# Side-chain substitutions in a minibinder against a HipA domain-containing protein

The target is a HipA domain-containing protein from Gammaproteobacteria.

Target sequence: MSAPKNGGITPVPHCFMMQVGQVKALAVERFDRRYAADRSWIMRLPQEDFCQVLNVPSARKYESHGGPGITDIMKTLLGSATPEQDRYLFMKSQVLFWLLAATDGHAKNFSVFIEPEGRFRLTPFYDILSMYPAFGGRGLHPRDAKLAMGLTATKGKKYAIEQIFPRHFYQTAKAVGFEKVQMEMILNEMASSLDEVISAVRQQLPDTFPAQIADSILDGLSTRAQRLTR

Starting binder sequence: EFEFDDDEPYDLFVIIIAKNKKNGKVRFFFADLKGIKNKDELLEKIKEIVKEIKKEFGDDSDDYPYRIIVIDIKNYKSILELKADDLDF

Structure prediction before any mutation:
Amino acid sequence: MSAPKNGGITPVPHCFMMQVGQVKALAVERFDRRYAADRSWIMRLPQEDFCQVLNVPSARKYESHGGPGITDIMKTLLGSATPEQDRYLFMKSQVLFWLLAATDGHAKNFSVFIEPEGRFRLTPFYDILSMYPAFGGRGLHPRDAKLAMGLTATKGKKYAIEQIFPRHFYQTAKAVGFEKVQMEMILNEMASSLDEVISAVRQQLPDTFPAQIADSILDGLSTRAQRLTR
Amino acid sequence: EFEFDDDEPYDLFVIIIAKNKKNGKVRFFFADLKGIKNKDELLEKIKEIVKEIKKEFGDDSDDYPYRIIVIDIKNYKSILELKADDLDF
């Protein structure tokens, strides 16, 4: 399960997190081979989540409760050891959270490694949980699904996943000084690679993985991705 | 090197990373500085902030190494980095 190189779908909380983490681990391997080759090295670096970094109590980890948002994190990442890479990866993660209907991406879901001499940089992502399996029936209505951190819109911030469009990512990028061409690259990459990723995930899922959960996530992902080309 | 423009004050975002040498504990401190006109004013404000940090969190503040990152928030760019040795108290 933890071996697949592409993102995958597993039982709701931790299984899906590991498959998305595998996609992020693969992305981290492209940018920092030492992480992928030495997991014990990565585990020995001190870490601070963004509630700790921004000195926000865990009780206020959600932006709707006064916690950190995309602007706060992107602003802090201007000071990282690799600001262009970290800001790119963070913005890409926000597109991924939207595509996956991952509603629990609050500030404690994002961390930095603490390096010698006070340098810091973004860690691989963790605890990504898709809500697609919970939609319908007694579960969550899709209209009520909200991102934990809002995207910049013309008036205020947009949280509702069904009301989010590519323009909100461009507006957010502008608000945080993230170049439009880089935001376009993220959206194009996601749009062009998604079918291949879905196929790879289906091939790598264990036979014992619940098919209903996998189908709900992968079908939801495929459907929402159609909005990337709007 | 970055140089202040006398015609326009700067809105700066300052990140201070302090690490306790004895236990390795790290603390982040942030300041928004508005209307900073020159490097001397910036350094004076940073020294004030570090002094407050020492009073509040570090009775043995000489054991805290500091890295200080100054960001021009209008241009989204780090313009200055300082270490503890760069500050003369």

All structures and binding outcomes described here are predictions from modelled interfaces, not measurements.

## Arg67 to Gln

Binder Arg67, on strand 3, forms a salt bridge with target Glu117, hydrogen-bonds to its backbone and lies against it and Gly118, close to the like-charged Arg119. With Gln here, predicted binding is far weaker than for the starting design, which remains the template. The candidate has no reliable pose, so its contacts cannot be read, but Arg's charge and reach probably help anchor this target loop.

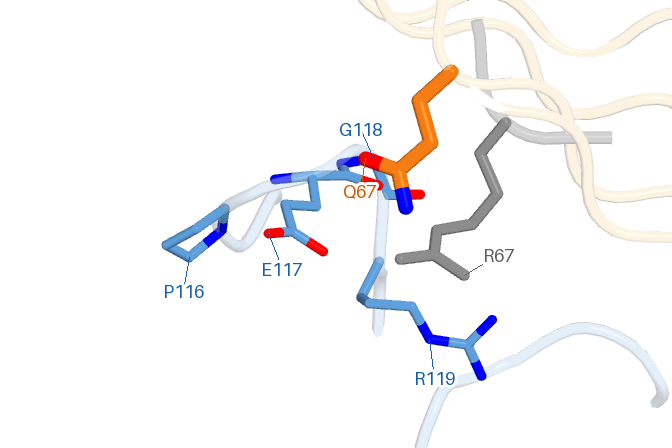
Arg67 to Gln, overlaid on the template's pose near target Pro116 to Arg119, with the old side chain gray, the new one orange and target residues blue. In every panel, a dashed line is a polar contact in that particular model; the discussion ignores those that don't recur across predictions.

## Phe28 to Tyr

On binder strand 2, Phe28 rests against target Val53, Ile114 and Phe120. Substituting Tyr is predicted to diminish binding greatly. The new ring keeps Ile114 and Phe120 but leaves Val53, and hydrogen bonds form to Asn55 and the Gly118 backbone. Binder Arg67 loses its backbone hydrogen bond to target Glu117. Accommodating a hydroxyl at this hydrophobic patch seems to disturb neighbouring interactions.

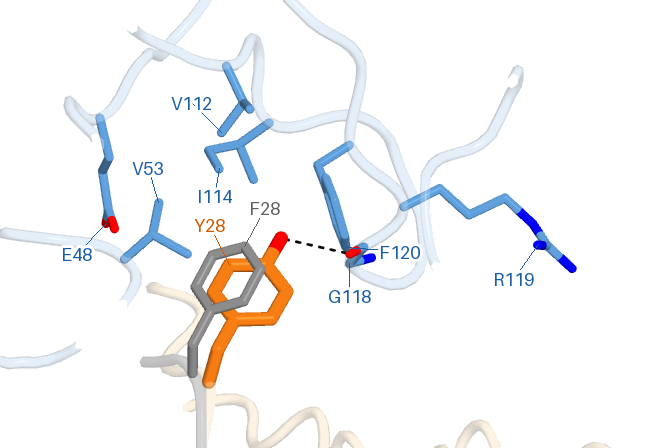
Phe28 to Tyr, with target Val53, Ile114, Gly118 and Phe120.

## Arg67 to Phe

Phe replaces the binder Arg that pairs with target Glu117. This candidate ranks far worse than the template and cannot be placed with confidence. Aromatic bulk apparently cannot stand in for a side chain that offers charge and hydrogen bonds.

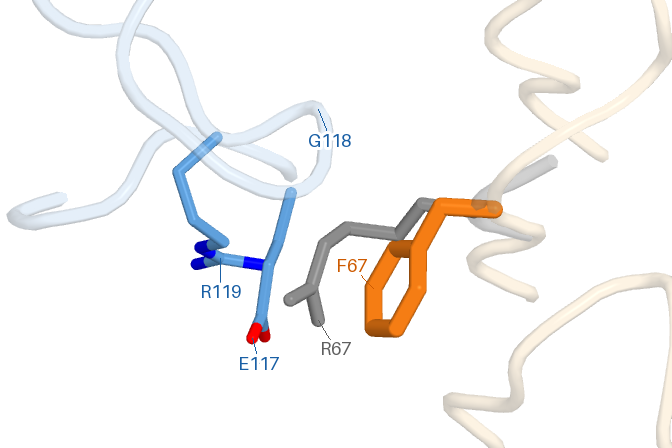
Arg67 to Phe, overlaid on the template's pose beside target Glu117, Gly118 and Arg119.

## Ile71 to Ala

Binder Ile71, on strand 3, meets Leu78 in a target helix. Shortening it to Ala is expected to hurt. Ala still touches Leu78, but binder Ile73 loses contact with target Lys75, suggesting that the larger side chain supports packing along the helix.

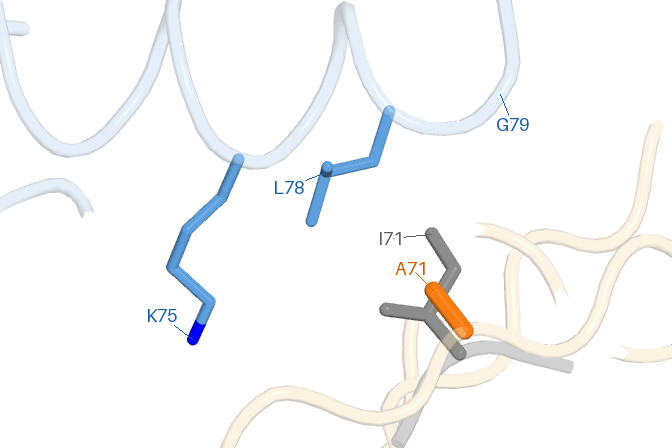
Ile71 to Ala, with target Lys75, Leu78 and Gly79.

## Phe13 to Gln

Phe13, on binder strand 1, lies against target Lys75. The Gln candidate is expected to be a weaker binder. Gln still reaches Lys75, but binder Ile15 and Ile73 part from target Thr76 and Lys75, respectively. A broad ring probably covers the lysine's hydrocarbon stem better than a flexible amide does.

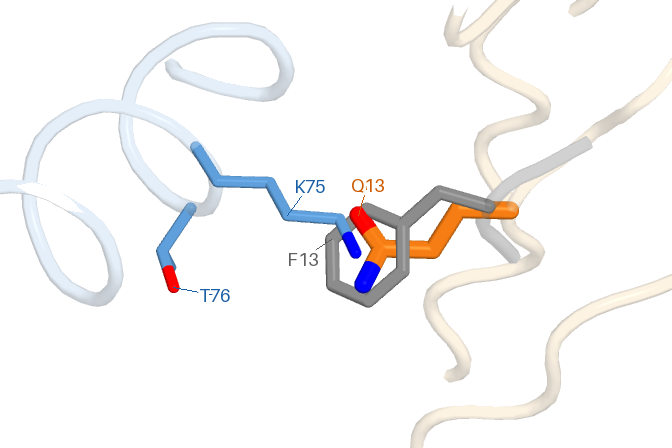
Phe13 to Gln, with target Lys75 and Thr76.

## Arg67 to Glu

This substitution reverses the charge of binder Arg67, which sits by target Glu117 and Arg119. Predicted binding is far weaker, again without a dependable pose. Repulsion from Glu117 may contribute, but neutral replacements also fare badly, so the loss of Arg itself is the likelier common cause.

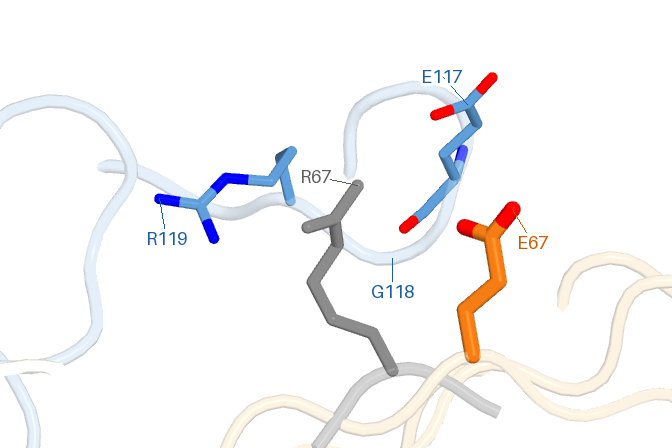
Arg67 to Glu, overlaid on the template's pose beside target Glu117, Gly118 and Arg119.

## Pro65 to Leu

Binder Pro65, on strand 3, has no consistent contact with the target. Leu here is predicted to boost binding, and this candidate becomes the template. Leu65 settles against target Glu117, probably covering the nonpolar part of its side chain. Removing proline may also let the strand adopt a more regular backbone.

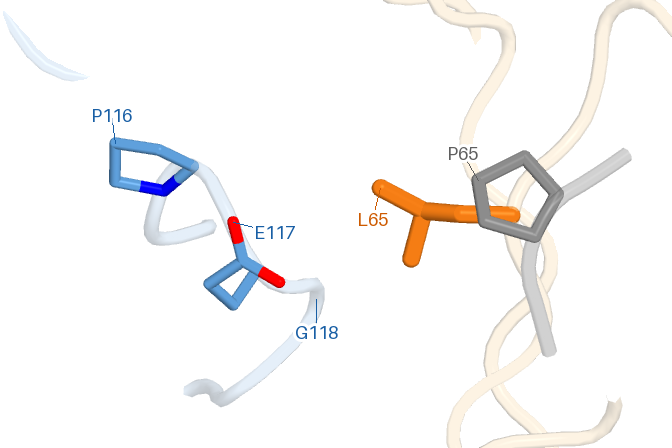
Pro65 to Leu, with target Pro116, Glu117 and Gly118.

## Ile69 to Val

Ile69, on binder strand 3, sits over target Gly79. With Val, predicted binding is about the same, and the template keeps Ile. The Gly79 contact persists, and binder Val26 gains one with target Glu48. Ile's extra carbon appears dispensable.

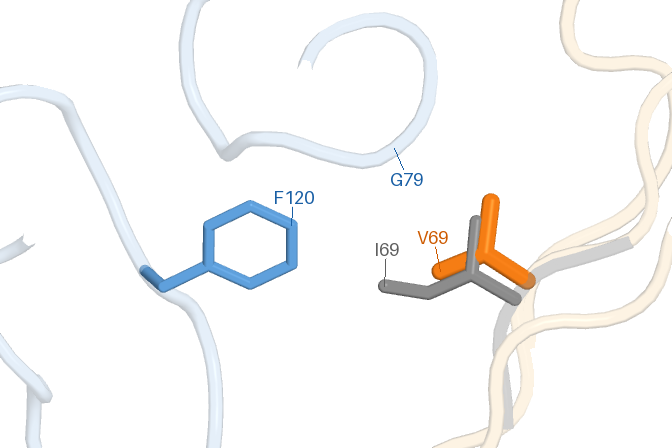
Ile69 to Val, with target Gly79 and Phe120.

## Phe28 to Ile

Ile replaces the binder ring that spans target Val53, Ile114 and Phe120. The candidate is expected to be a much weaker binder, and its placement is uncertain. Together with the Tyr result, this suggests that the patch needs a flat, wholly nonpolar ring, and that hydrophobicity alone is insufficient.

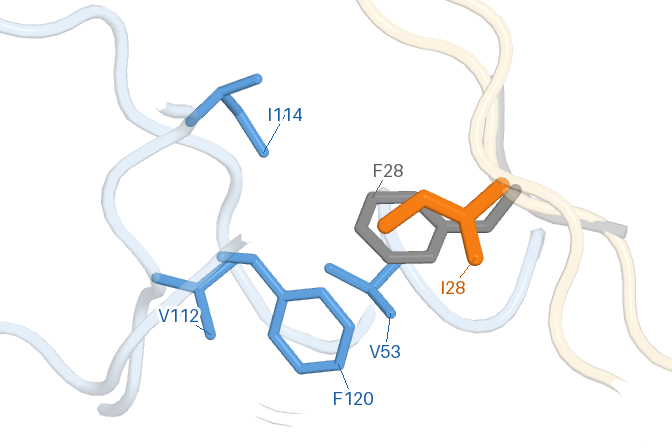
Phe28 to Ile, overlaid on the template's pose among target Val53, Val112, Ile114 and Phe120.

## Ile69 to Leu

Binder Ile69, over target Gly79, is exchanged for its isomer Leu. The candidate ranks far worse. Gly79 remains in contact and binder Val26 again reaches target Glu48, but binder Leu65 loses target Glu117. Since Val is tolerated, branching at the beta carbon may matter, both for strand stability and for a close fit against glycine.

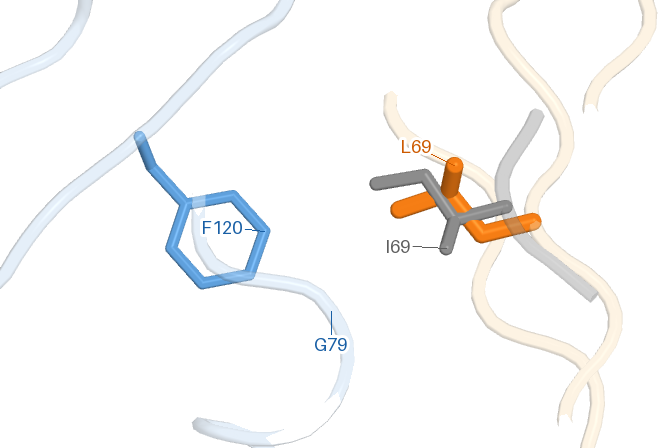
Ile69 to Leu, with target Gly79 and Phe120.

## Val26 to Ala

Val26, on binder strand 2, touches target Ile114. Predicted binding is stronger with Ala, which joins Leu65 in the template. Ala26 retains Ile114 and hydrogen-bonds through its backbone to target Glu48, while binder Lys19 gains contact with target Gly118. The smaller side chain plausibly allows a closer approach.

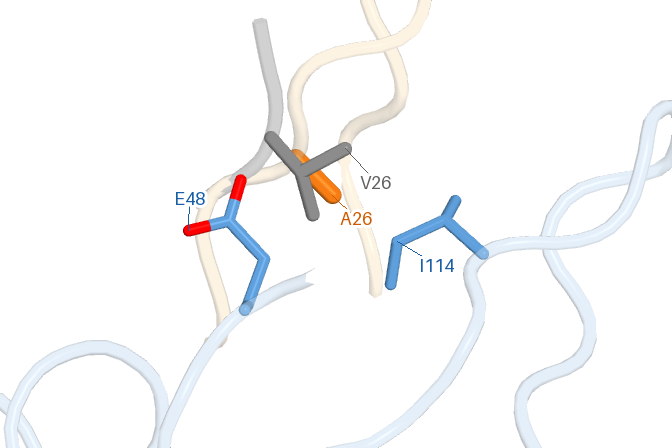
Val26 to Ala, with target Glu48 and Ile114.

## Ile17 to Tyr

In the current template, Ile17 on binder strand 1 contacts target Phe120. Tyr is predicted to diminish binding sharply. It lies against Gly118, Arg119 and Phe120 and hydrogen-bonds to the backbone of Gly118 and Arg119. However, binder Lys19 loses its packing with target Gly118, and binder Leu65 and Arg67 lose theirs with Glu117. The ring appears to crowd its neighbours away from the loop.

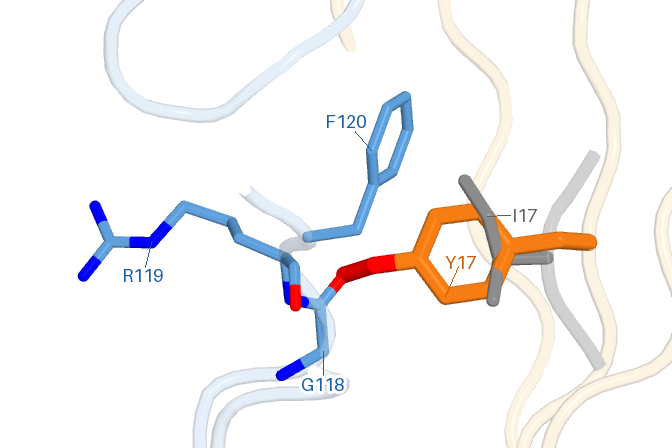
Ile17 to Tyr, with target Gly118, Arg119 and Phe120.

## Ile17 to His

His takes the place of binder Ile17, next to target Phe120. This substitution is expected to hurt, though less than Tyr. His touches Ile114, Gly118 and Phe120 and hydrogen-bonds to the Gly118 backbone. Binder Arg67 no longer packs against target Glu117, and binder Glu81 loses a salt bridge with target Arg119. Again, a ring seems to gain contacts at its neighbours' expense.

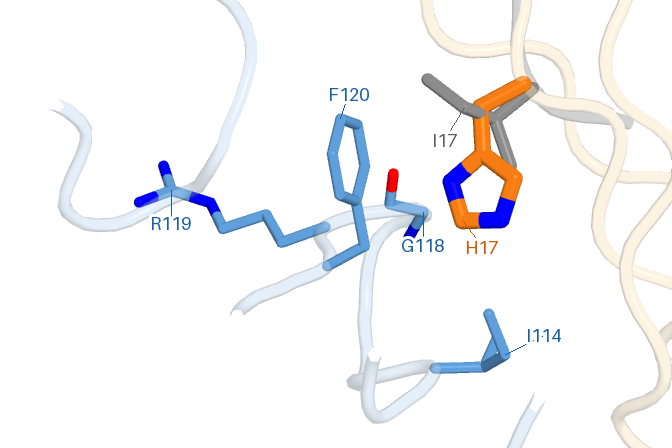
Ile17 to His, with target Ile114, Gly118, Arg119 and Phe120.

## Ile17 to Ala

Binder Ile17, in contact with target Phe120, is trimmed to Ala. Predicted binding is essentially unchanged, and Ile stays. Ala only grazes target Gly118, while binder Lys25 picks up target Glu48. Avoiding crowding here seems more important than touching Phe120.

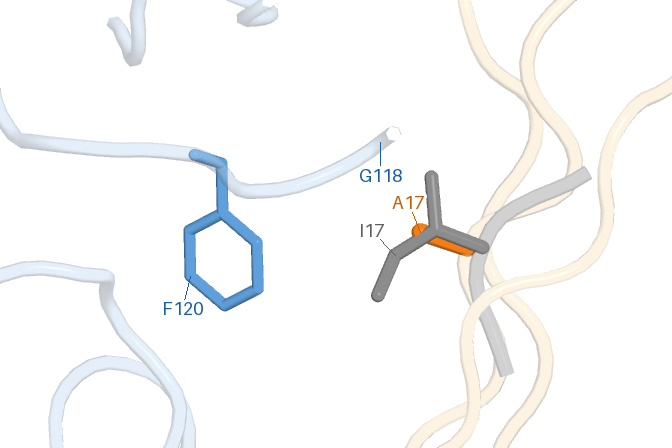
Ile17 to Ala, with target Gly118 and Phe120.

## Tyr76 to Gln

Tyr76, on binder strand 4, covers target Leu78, Val176 and Gly177. The Gln candidate ranks about level with the template and is not carried forward. Gln keeps Leu78 and Gly177 and loses Val176, but a new hydrogen bond to target Arg87 may compensate.

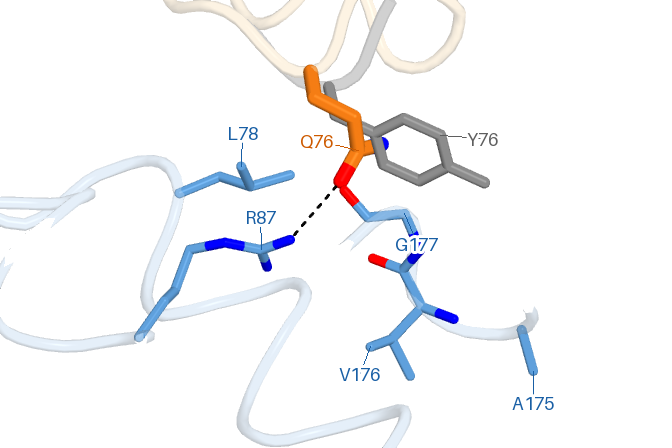
Tyr76 to Gln, with target Leu78, Arg87, Val176 and Gly177.

## Tyr76 to Leu

Leu replaces the binder Tyr lying across target Leu78, Val176 and Gly177. Predicted binding is much weaker, and the template stands. Like Gln, Leu keeps Leu78 and Gly177 and loses Val176, but it adds no hydrogen bond, and the binder shifts on the target. The site may need either a ring's breadth or a polar interaction in its place.

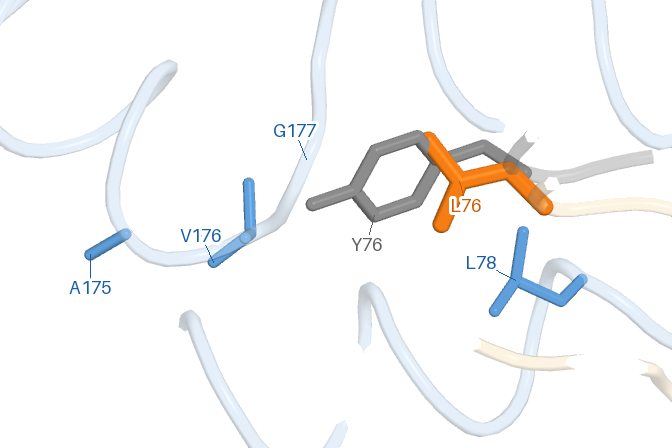
Tyr76 to Leu, with target Leu78, Val176 and Gly177.

## The resulting design

The best design carries Pro65 to Leu and Val26 to Ala. It ranks far better than the starting binder, and its interface is modelled with confidence.

Final binder sequence: EFEFDDDEPYDLFVIIIAKNKKNGKARFFFADLKGIKNKDELLEKIKEIVKEIKKEFGDDSDDYLYRIIVIDIKNYKSILELKADDLDF

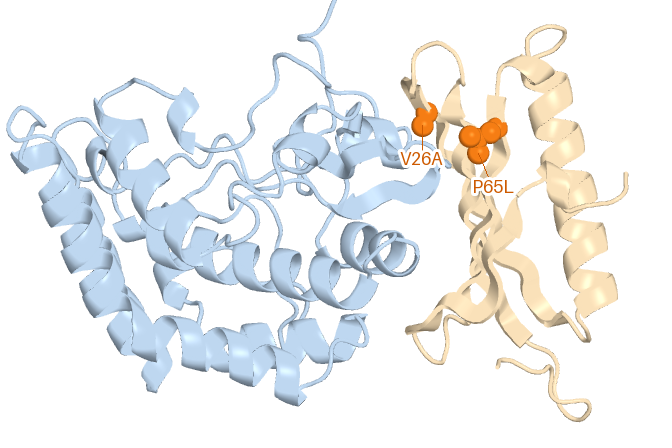
The final complex, with the target pale blue, the binder pale orange and the substituted side chains as orange spheres.

## What the predictions favor

The predictions favor a binder anchored by Phe28 on the target's hydrophobic patch of Val53, Ile114 and Phe120, and by Arg67 at the Glu117 loop. Every replacement tried at either position ranks far worse. Nearby, they favor Leu at binder position 65 to cover target Glu117, and a small Ala at 26 beside target Ile114 and Glu48.

Along the target helix from Lys75 to Gly79, the preferred binder residues are an aromatic Phe13, a beta-branched Ile or Val at 69 and a bulky, nonpolar Ile71. Binder position 76 accepts Tyr or a hydrogen-bonding Gln, and position 17 accepts Ile or Ala.

The predictions argue against Leu at binder positions 69 and 76, Gln at 13, Ala at 71 and polar rings at 17 and 28. New hydrogen bonds are not expected to help when they cost neighbouring residues their hold on the target's Glu117 loop.